User: Which surface of this GIY-YIG nuclease family protein from Bacillales does the nanobody cover?
The target is: MREIDLLSFLDLFSSKVKGSLFLRGMKTNIETLRMDNSFIEEIKNECGIYYFIQDEQIVYVGRALPSVGLKSRILNQINAFGDTKWDTVINDNKTEIGVIIFEDFDQWYFISALEHFLIEKLERPIFNKRC
The starting nanobody is: QVQLVESGGGLVQAGGSLRLSCAASGLTVSTYTMGWFRQAPGKEREFVAAINNFGYTGYADSVKGRFTISRDNSKNTQYLQMNSLKPEDTAVYYCAARDGILLRDEGRYKYWGQGTQVTVSS

Structure prediction before any mutation:
């Protein structure tokens, strides 16, 4: 499943919610993220959904609740240790990382629901298939 | 100061085509969600089409398959290609912009053009 599919499912999810969701999107790649702090500084106080794209496929979807934040979750993922398959993702400089930021902190309780919805609609990305 | 300026409206026969343009200044179209809304006399304004900063597009059911939204980032301009026009498409068409990634919520659109008239005669 590709990023365009994730975006279509995001639109579908928003159609099931009364009122408006206040969502912003940003994207980078591993090369840019390791060379330049601007992406991390932009998201350091933000919460929401993050996802990894390798070879135009979404390979992982995760969430960052306000108590932890997008910065910490993404840094933990790109600095992960001991999983040789995951290493092929984070050592690929062209791997992309996208975020869906919840701009209204009062909507934080939708974050886990959206994560689960996207994982199911994307037919469980390869790194979301573990038990 | 953000400005959105529509052009390309006019009178066209049913079955004809028009291309609307929305030139933006004070914002970058590639970083915003850009949309089109329309208002016929005596009706509420309605969503027509939008394209977000990731290039994801959405359309109202009444125009799907006939209208195509696009943008040219080098000209800071978005377009609405309208084909197979019907008298029911007669309206003032508004270009609009919002922050965020979602397309359809009219109340979230902060910047609006002045509108361009499209009239489709039978």
């Amino acid at each position: 499943m590709r990023e365009i599919d994730l975006l279509s499912f995001l639109d579908l999810f928003s159609s099931k919610v009364k009122g408006s969701l206040f969502l912003r999107g940003m994207k980078t790649n591993i090369e840019t993220l390791r060379m330049d702090n601007s992406f991390i500084e932009e998201i350091k106080n933000e919460c929401g959904i993050y996802y990894f794209i390798q070879d135009e496929q979404i390979v992982y979807v995760g969430r960052a609740l306000p108590s932890v934040g997008l910065k910490s979750r993404i840094l933990n993922q790109i600095n992960a240790f001991g999983d040789t398959k995951w290493d092929t993702v984070i050592n690929d400089n062209k791997t992309e990382i996208g975020v869906i930021i919840f701009e209204d902190f009062d909507q934080w309780y939708f974050i886990s629901a959206l994560e689960h919805f996207l994982i199911e609609k994307l037919e469980r990305p390869i790194f979301n298939k573990r038990c | 100061q953000v400005q959105l300026v529509e052009s390309g409206g006019g009178l066209v026969q049913a079955g004809g085509s028009l291309r609307l343009s929305c030139a933006a200044s004070g914002l970058t179209v590639s970083t915003y969600t850009m949309g089109w809304f329309r208002q016929a006399p005596g009706k509420e304004r309605e969503f027509v089409a939008a394209i977000n900063n990731f290039g994801y597009t959405g359309y109202a059911d009444s125009v799907k398959g006939r209208f195509t939204i696009s943008r040219d980032n080098s000209k800071n301009t978005q377009y609405l290609q309208m084909n197979s026009l019907k008298p029911e498409d007669t309206a003032v068409y508004y270009c609009a912009a919002r922050d965020g990634i979602l397309l359809r919520d009219e109340g979230r659109y902060k910047y609006w053009g002045q509108g361009t008239q499209v009239t489709v005669s039978s």

Advisor: It covers a helix near the target's N-terminus, the following loop and a strand. The structures and changes in binding are all computed predictions, not laboratory measurements. Numbering is sequential along each chain, rather than by an antibody scheme.

From the binder's CDR2, N53 hydrogen-bonds to the backbone of target G25, F54 lies against L7, G25 and M26, and Y56 rests on the helix, bonding to D11. In CDR3, I101 pairs backbone to backbone with target L23, L102 sits beside L10, R104 forms a salt bridge with D11, and D105 bonds to S20. Each round mutates the best design so far, the parent.

User: What does D99->R + R108->T do?

Advisor: It outperforms the starting design in silico and becomes the parent. In CDR3, neither residue at 99 touches the target consistently, and the compact threonine at 108 meets target F22 as arginine did. Elsewhere, binder F54 gains contact with E3 and K27, while R104 loses its salt bridge to D11. The contacts don't reveal which mutation helps.

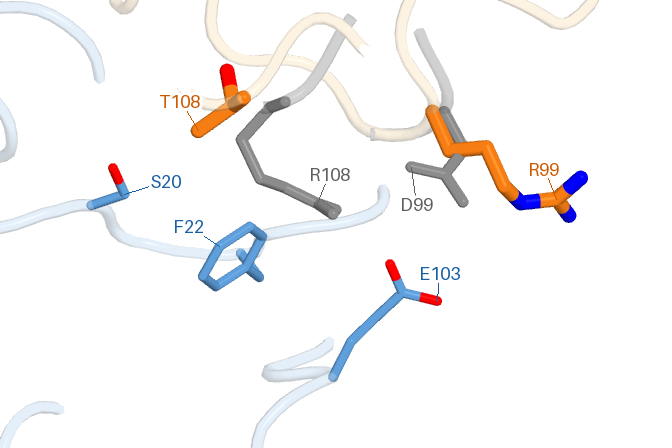
D99->R + R108->T, with old side chains gray, new ones orange, and target residues, including S20 and F22, blue. Throughout, dashed lines are the polar contacts of just the one model drawn; some don't hold up in repeat predictions, and the text doesn't count them.

User: And N53->Y + L102->I?

Advisor: This pair outperforms the parent in silico, so both are carried forward. Binder Y53 keeps the hydrogen bond to the backbone of target G25 and also lies against that glycine, whose lack of a side chain may leave room for a ring. I102 retains target L10 and L23, trading S14 and L21 for D11. Binder R104 gains a backbone hydrogen bond with D11, while Y56 loses its bond there. Either mutation could be responsible for the gain.

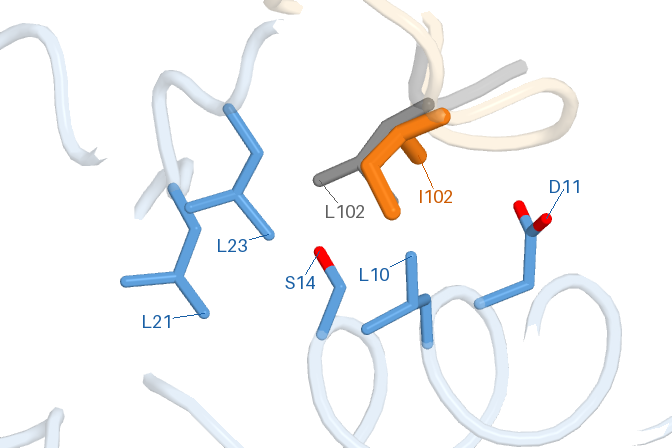
L102->I with target L10, D11, S14, L21 and L23.

User: How does F54->N + Y56->G fare?

Advisor: It underperforms badly in silico, with no reliable bound arrangement. In the parent, binder F54 covers target E3, G25, M26 and K27, while Y56 covers E3, I4 and L7 and hydrogen-bonds to E3. A small amide and a glycine probably strip too much nonpolar surface from CDR2.

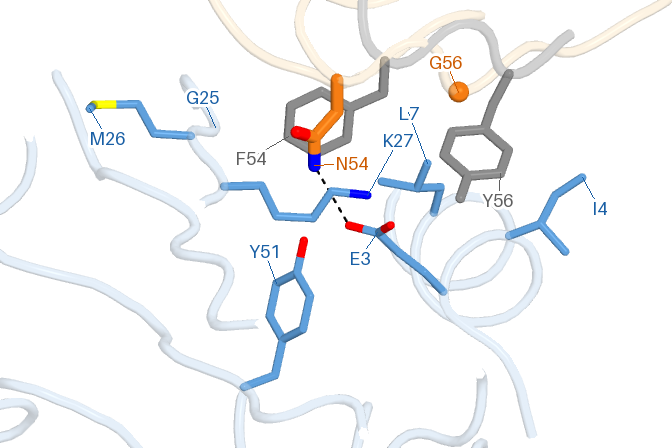
F54->N + Y56->G with target E3, I4, L7, G25, M26 and K27.

User: What about G100->L + I101->L in CDR3?

Advisor: The variant falls far short of the parent in silico, and its placement is uncertain. Binder G100 only grazes target L23 and R24, while I101 touches L7, L23 and G25 and pairs with the L23 backbone. Adding bulk at 100 or moving the branch point at 101 might disturb that pairing.

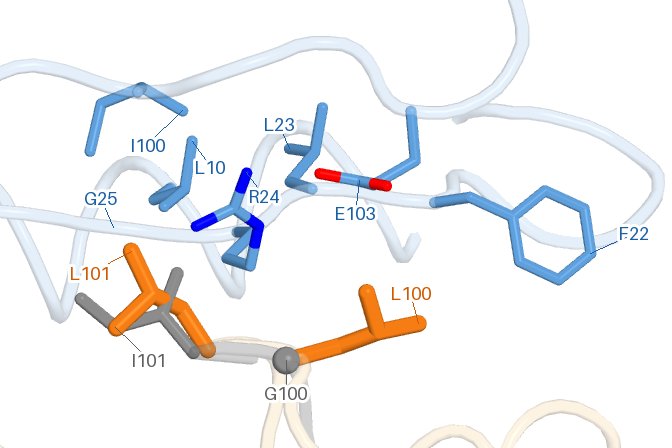
G100->L + I101->L with target L10, L23, R24 and G25.

User: How about R104->K + D105->T?

Advisor: In silico it underperforms by a wide margin, leaving no trustworthy complex. The parent's R104 lies against target D11, with a backbone hydrogen bond, and D105 bonds to S20. Lysine keeps the charge but loses the flat guanidinium, and threonine removes a carboxylate, a good partner for serine's hydroxyl. Either loss could matter.

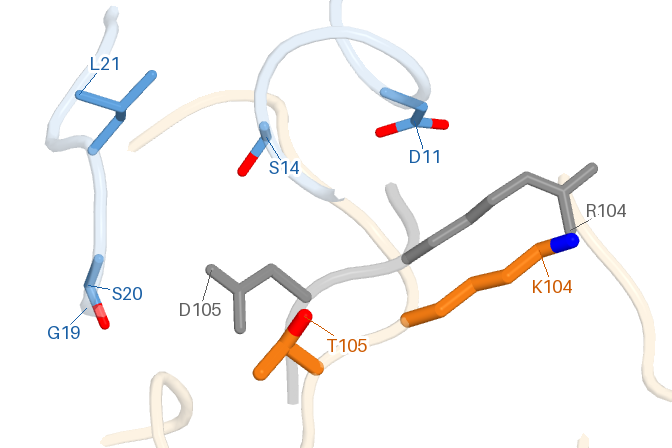
R104->K + D105->T with target D11, S14 and S20.

User: What comes of Y56->A + I102->R?

Advisor: It heavily underperforms in silico and cannot be placed with confidence. Alanine is probably too short to cover target E3, I4 and L7 as binder Y56 does. I102 sits against L10, D11 and L23, and although arginine might pair with D11, it also brings a charge close to those leucines.

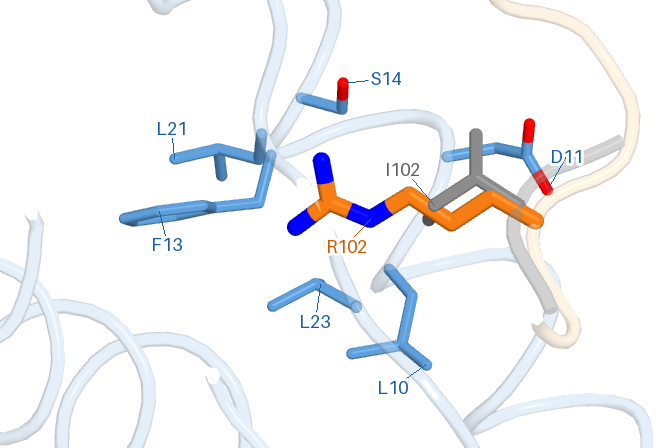
I102->R, laid onto the parent's pose, with target L10, D11 and L23.

User: And I101->F + D105->N?

Advisor: The result is a large drop in silico, with no dependable pose. A phenyl ring may fit poorly where binder I101 meets target L7, L23 and G25. Asparagine at 105 could in principle still bond to S20, but it lacks aspartate's charge. The two effects can't be separated.

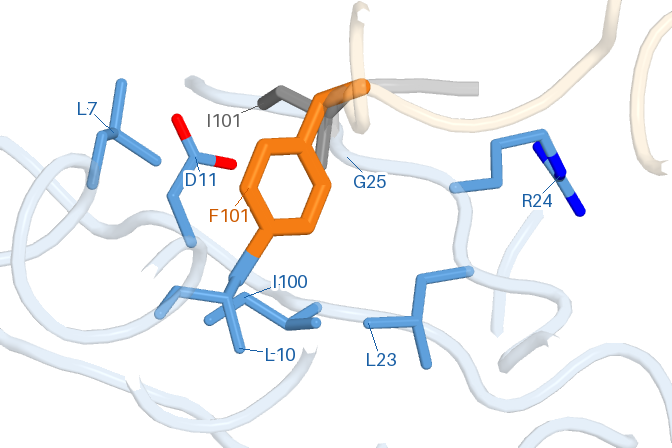
I101->F with target L7, L10, L23 and G25.

User: What happens with Y56->M + R98->Q?

Advisor: It strongly outperforms the parent in silico and takes its place. Binder M56 gives up tyrosine's contact and hydrogen bond with target E3, keeps I4 and L7, and adds S8. A long, flexible, nonpolar side chain may follow this helix face better than a rigid ring, while offering surface that glycine and alanine lack. In CDR3, R98 only brushed L23 and Q98 makes no lasting contact, but it could help indirectly, so methionine can't take sole credit.

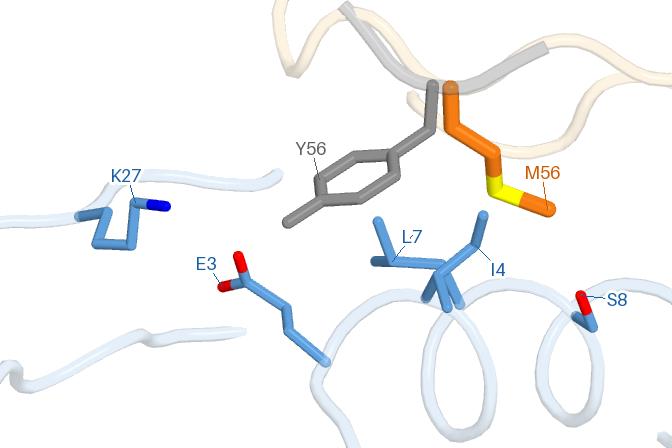
Y56->M with target E3, I4, L7 and S8.

User: What does G100->A + T108->K give?

Advisor: It underperforms the new parent severely in silico, and the docking is unreliable. Binder G100 skims target L23 and R24, and T108 rests on F22. As leucine at 100 also appears in a losing variant, the loop may need glycine's backbone freedom. Lysine could instead be the problem, though the starting design accommodates arginine there.

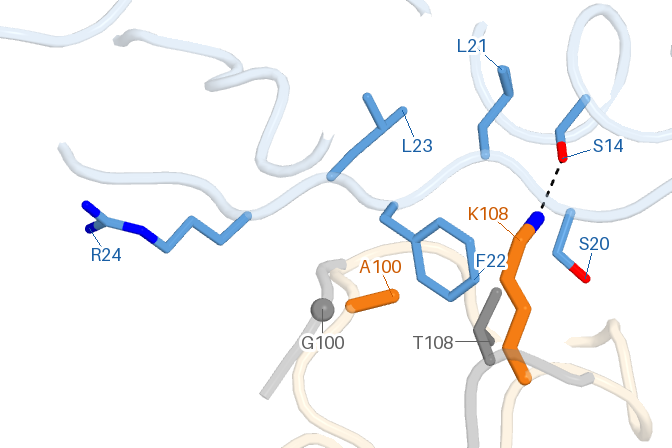
G100->A + T108->K with target F22, L23 and R24.

User: How does Y53->F + G107->R compare?

Advisor: In silico, it underperforms substantially. Binder F53 still lies against target G25 but, lacking the hydroxyl, loses the hydrogen bond to its backbone. In CDR3, G107 hardly reached S20 and F22, whereas R107 bonds to S20 and the G19 backbone. Binder F54 also loses E3. The new bonds may not make up for the lost one, or replacing glycine may strain the loop.

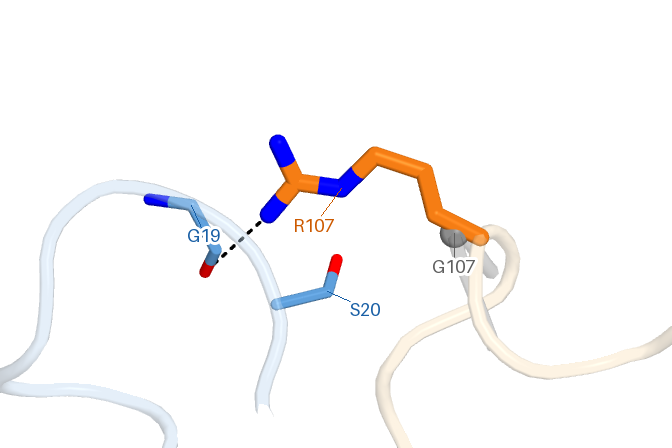
G107->R with target G19 and S20.

User: What about F54->L + I101->Q?

Advisor: This one greatly underperforms in silico, and the nanobody adopts a different pose. Binder F54 spanned target E3, L7, G25, M26 and K27, but L54 meets only E3 and I4. Q101 hydrogen-bonds to target Y51 and the backbones of M26 and V99, while the pairing with L23 disappears. New polar bonds seem a poor substitute for the original fit.

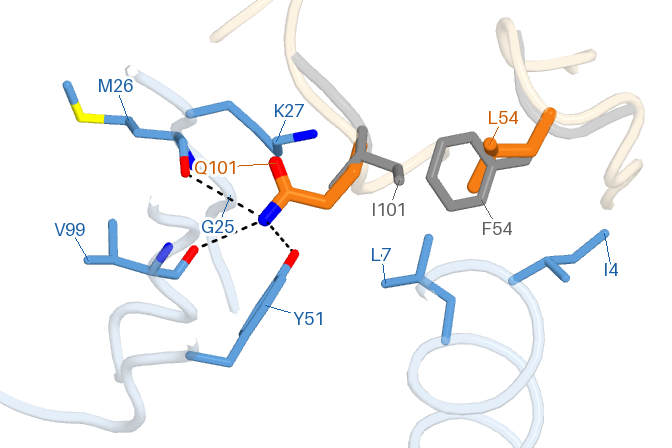
F54->L + I101->Q, with the old binder laid onto the new pose, and target I4, L7, M26, Y51 and V99.

User: And F54->L + G107->I?

Advisor: It trails the parent by a long way in silico. Binder L54 retains only target L7, suggesting that leucine can't bridge helix and strand as phenylalanine does. I107 stays at the fringe of S20 and F22, like glycine. Binder M56 and I101 gain contacts, but I102 loses touch with D11 and R104 loses its backbone bond there.

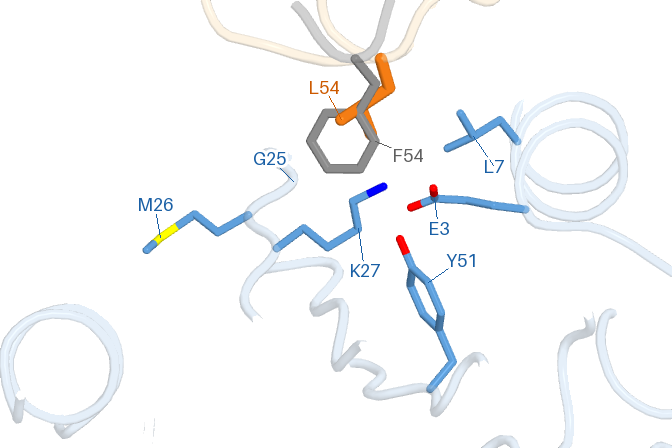
F54->L with target E3, L7, G25, M26 and K27.

User: How does L103->I + T108->Y do?

Advisor: It underperforms sharply in silico, without a credible bound pose. The parent's L103 makes a backbone hydrogen bond with target D11, and T108 touches F22. Isoleucine's branch beside the backbone might shift the loop, or tyrosine might crowd F22, but neither explanation is established.

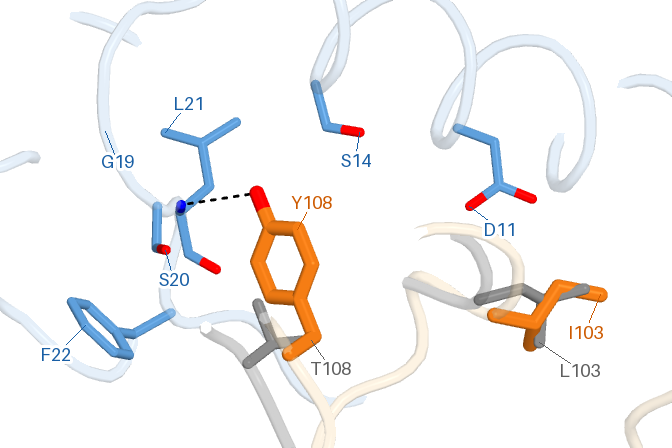
L103->I + T108->Y with target D11, S14 and F22.

User: What about I101->Y + T108->S?

Advisor: The pair loses a great deal of ground in silico, and its position on the target is unresolved. Tyrosine puts a bulky ring where binder I101 fits against target L7 and L23, and serine removes a methyl group from the residue touching F22. Leucine, phenylalanine, glutamine and tyrosine at 101 all appear in losing variants, hinting that isoleucine's shape matters.

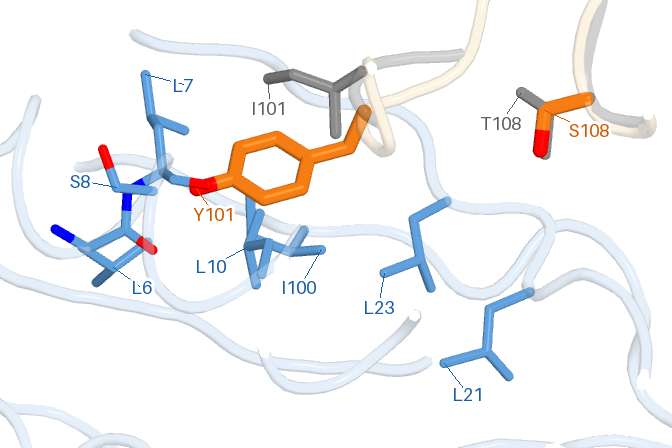
I101->Y + T108->S, laid onto the parent's pose, with target L7, L10, L21 and L23.

User: What does N52->Q + L103->S do?

Advisor: It underperforms considerably in silico. In CDR2, Q52 makes fuller contact with target L7 than asparagine did, and in CDR3, S103 keeps the backbone bond to D11 and adds a hydrogen bond to it. However, binder F54 loses E3, M56 swaps S8 for E3, and I102 loses D11. These shifts may outweigh the gains, though they don't clearly explain so large a drop.

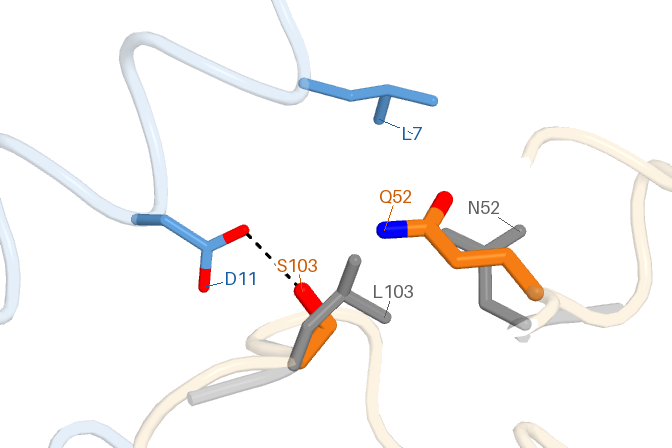
N52->Q + L103->S with target L7 and D11.

User: And F54->Y + T108->L?

Advisor: In silico, this underperforms the parent by a large amount. Binder Y54 keeps target L7 and G25 and hydrogen-bonds to the M26 backbone, but loses E3 and K27. L108 keeps F22 and adds S20. The hydroxyl may draw the ring out of a better position, although leucine could share the blame.

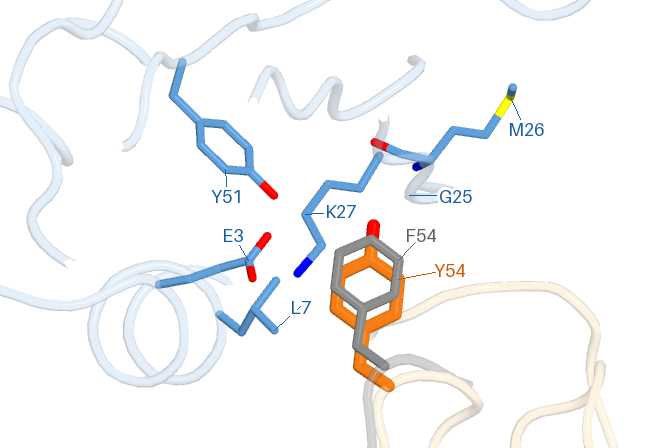
F54->Y with target E3, L7, G25, M26 and K27.

User: Which design comes out best, and what does this target want?

Advisor: The design from round eight, which far outperforms the start in silico and has a confidently predicted interface. It carries N53->Y + Y56->M + R98->Q + D99->R + L102->I + R108->T.
Its sequence is: QVQLVESGGGLVQAGGSLRLSCAASGLTVSTYTMGWFRQAPGKEREFVAAINYFGMTGYADSVKGRFTISRDNSKNTQYLQMNSLKPEDTAVYYCAAQRGIILRDEGTYKYWGQGTQVTVSS

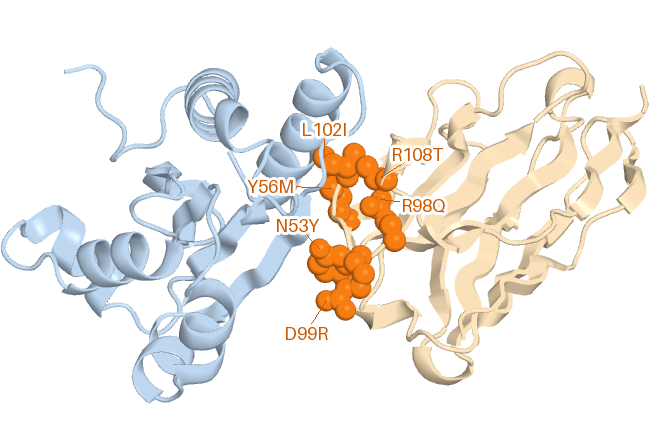
The final complex, with the target pale blue, the binder pale orange and side chains that differ from the start as orange spheres.

Mutations come in pairs, so preferences at single positions are inferences. In the binder's CDR2, the predictions favor tyrosine at 53, covering target G25 and bonding to its backbone, phenylalanine at 54, bridging helix and strand, and flexible, nonpolar methionine at 56, against I4, L7 and S8.

In CDR3, they favor isoleucine at 101, paired with the backbone of target L23, and at 102, against L10, D11, S14 and L23. Binder L103 and R104 hold D11 through backbone hydrogen bonds, D105 offers a carboxylate to S20, and compact T108 rests on F22.

The predictions argue against replacing binder F54, I101 or the glycines at 100 and 107, putting a tiny side chain at 56 or a charge at 102, and adding hydrogen bonds at the expense of close nonpolar fit.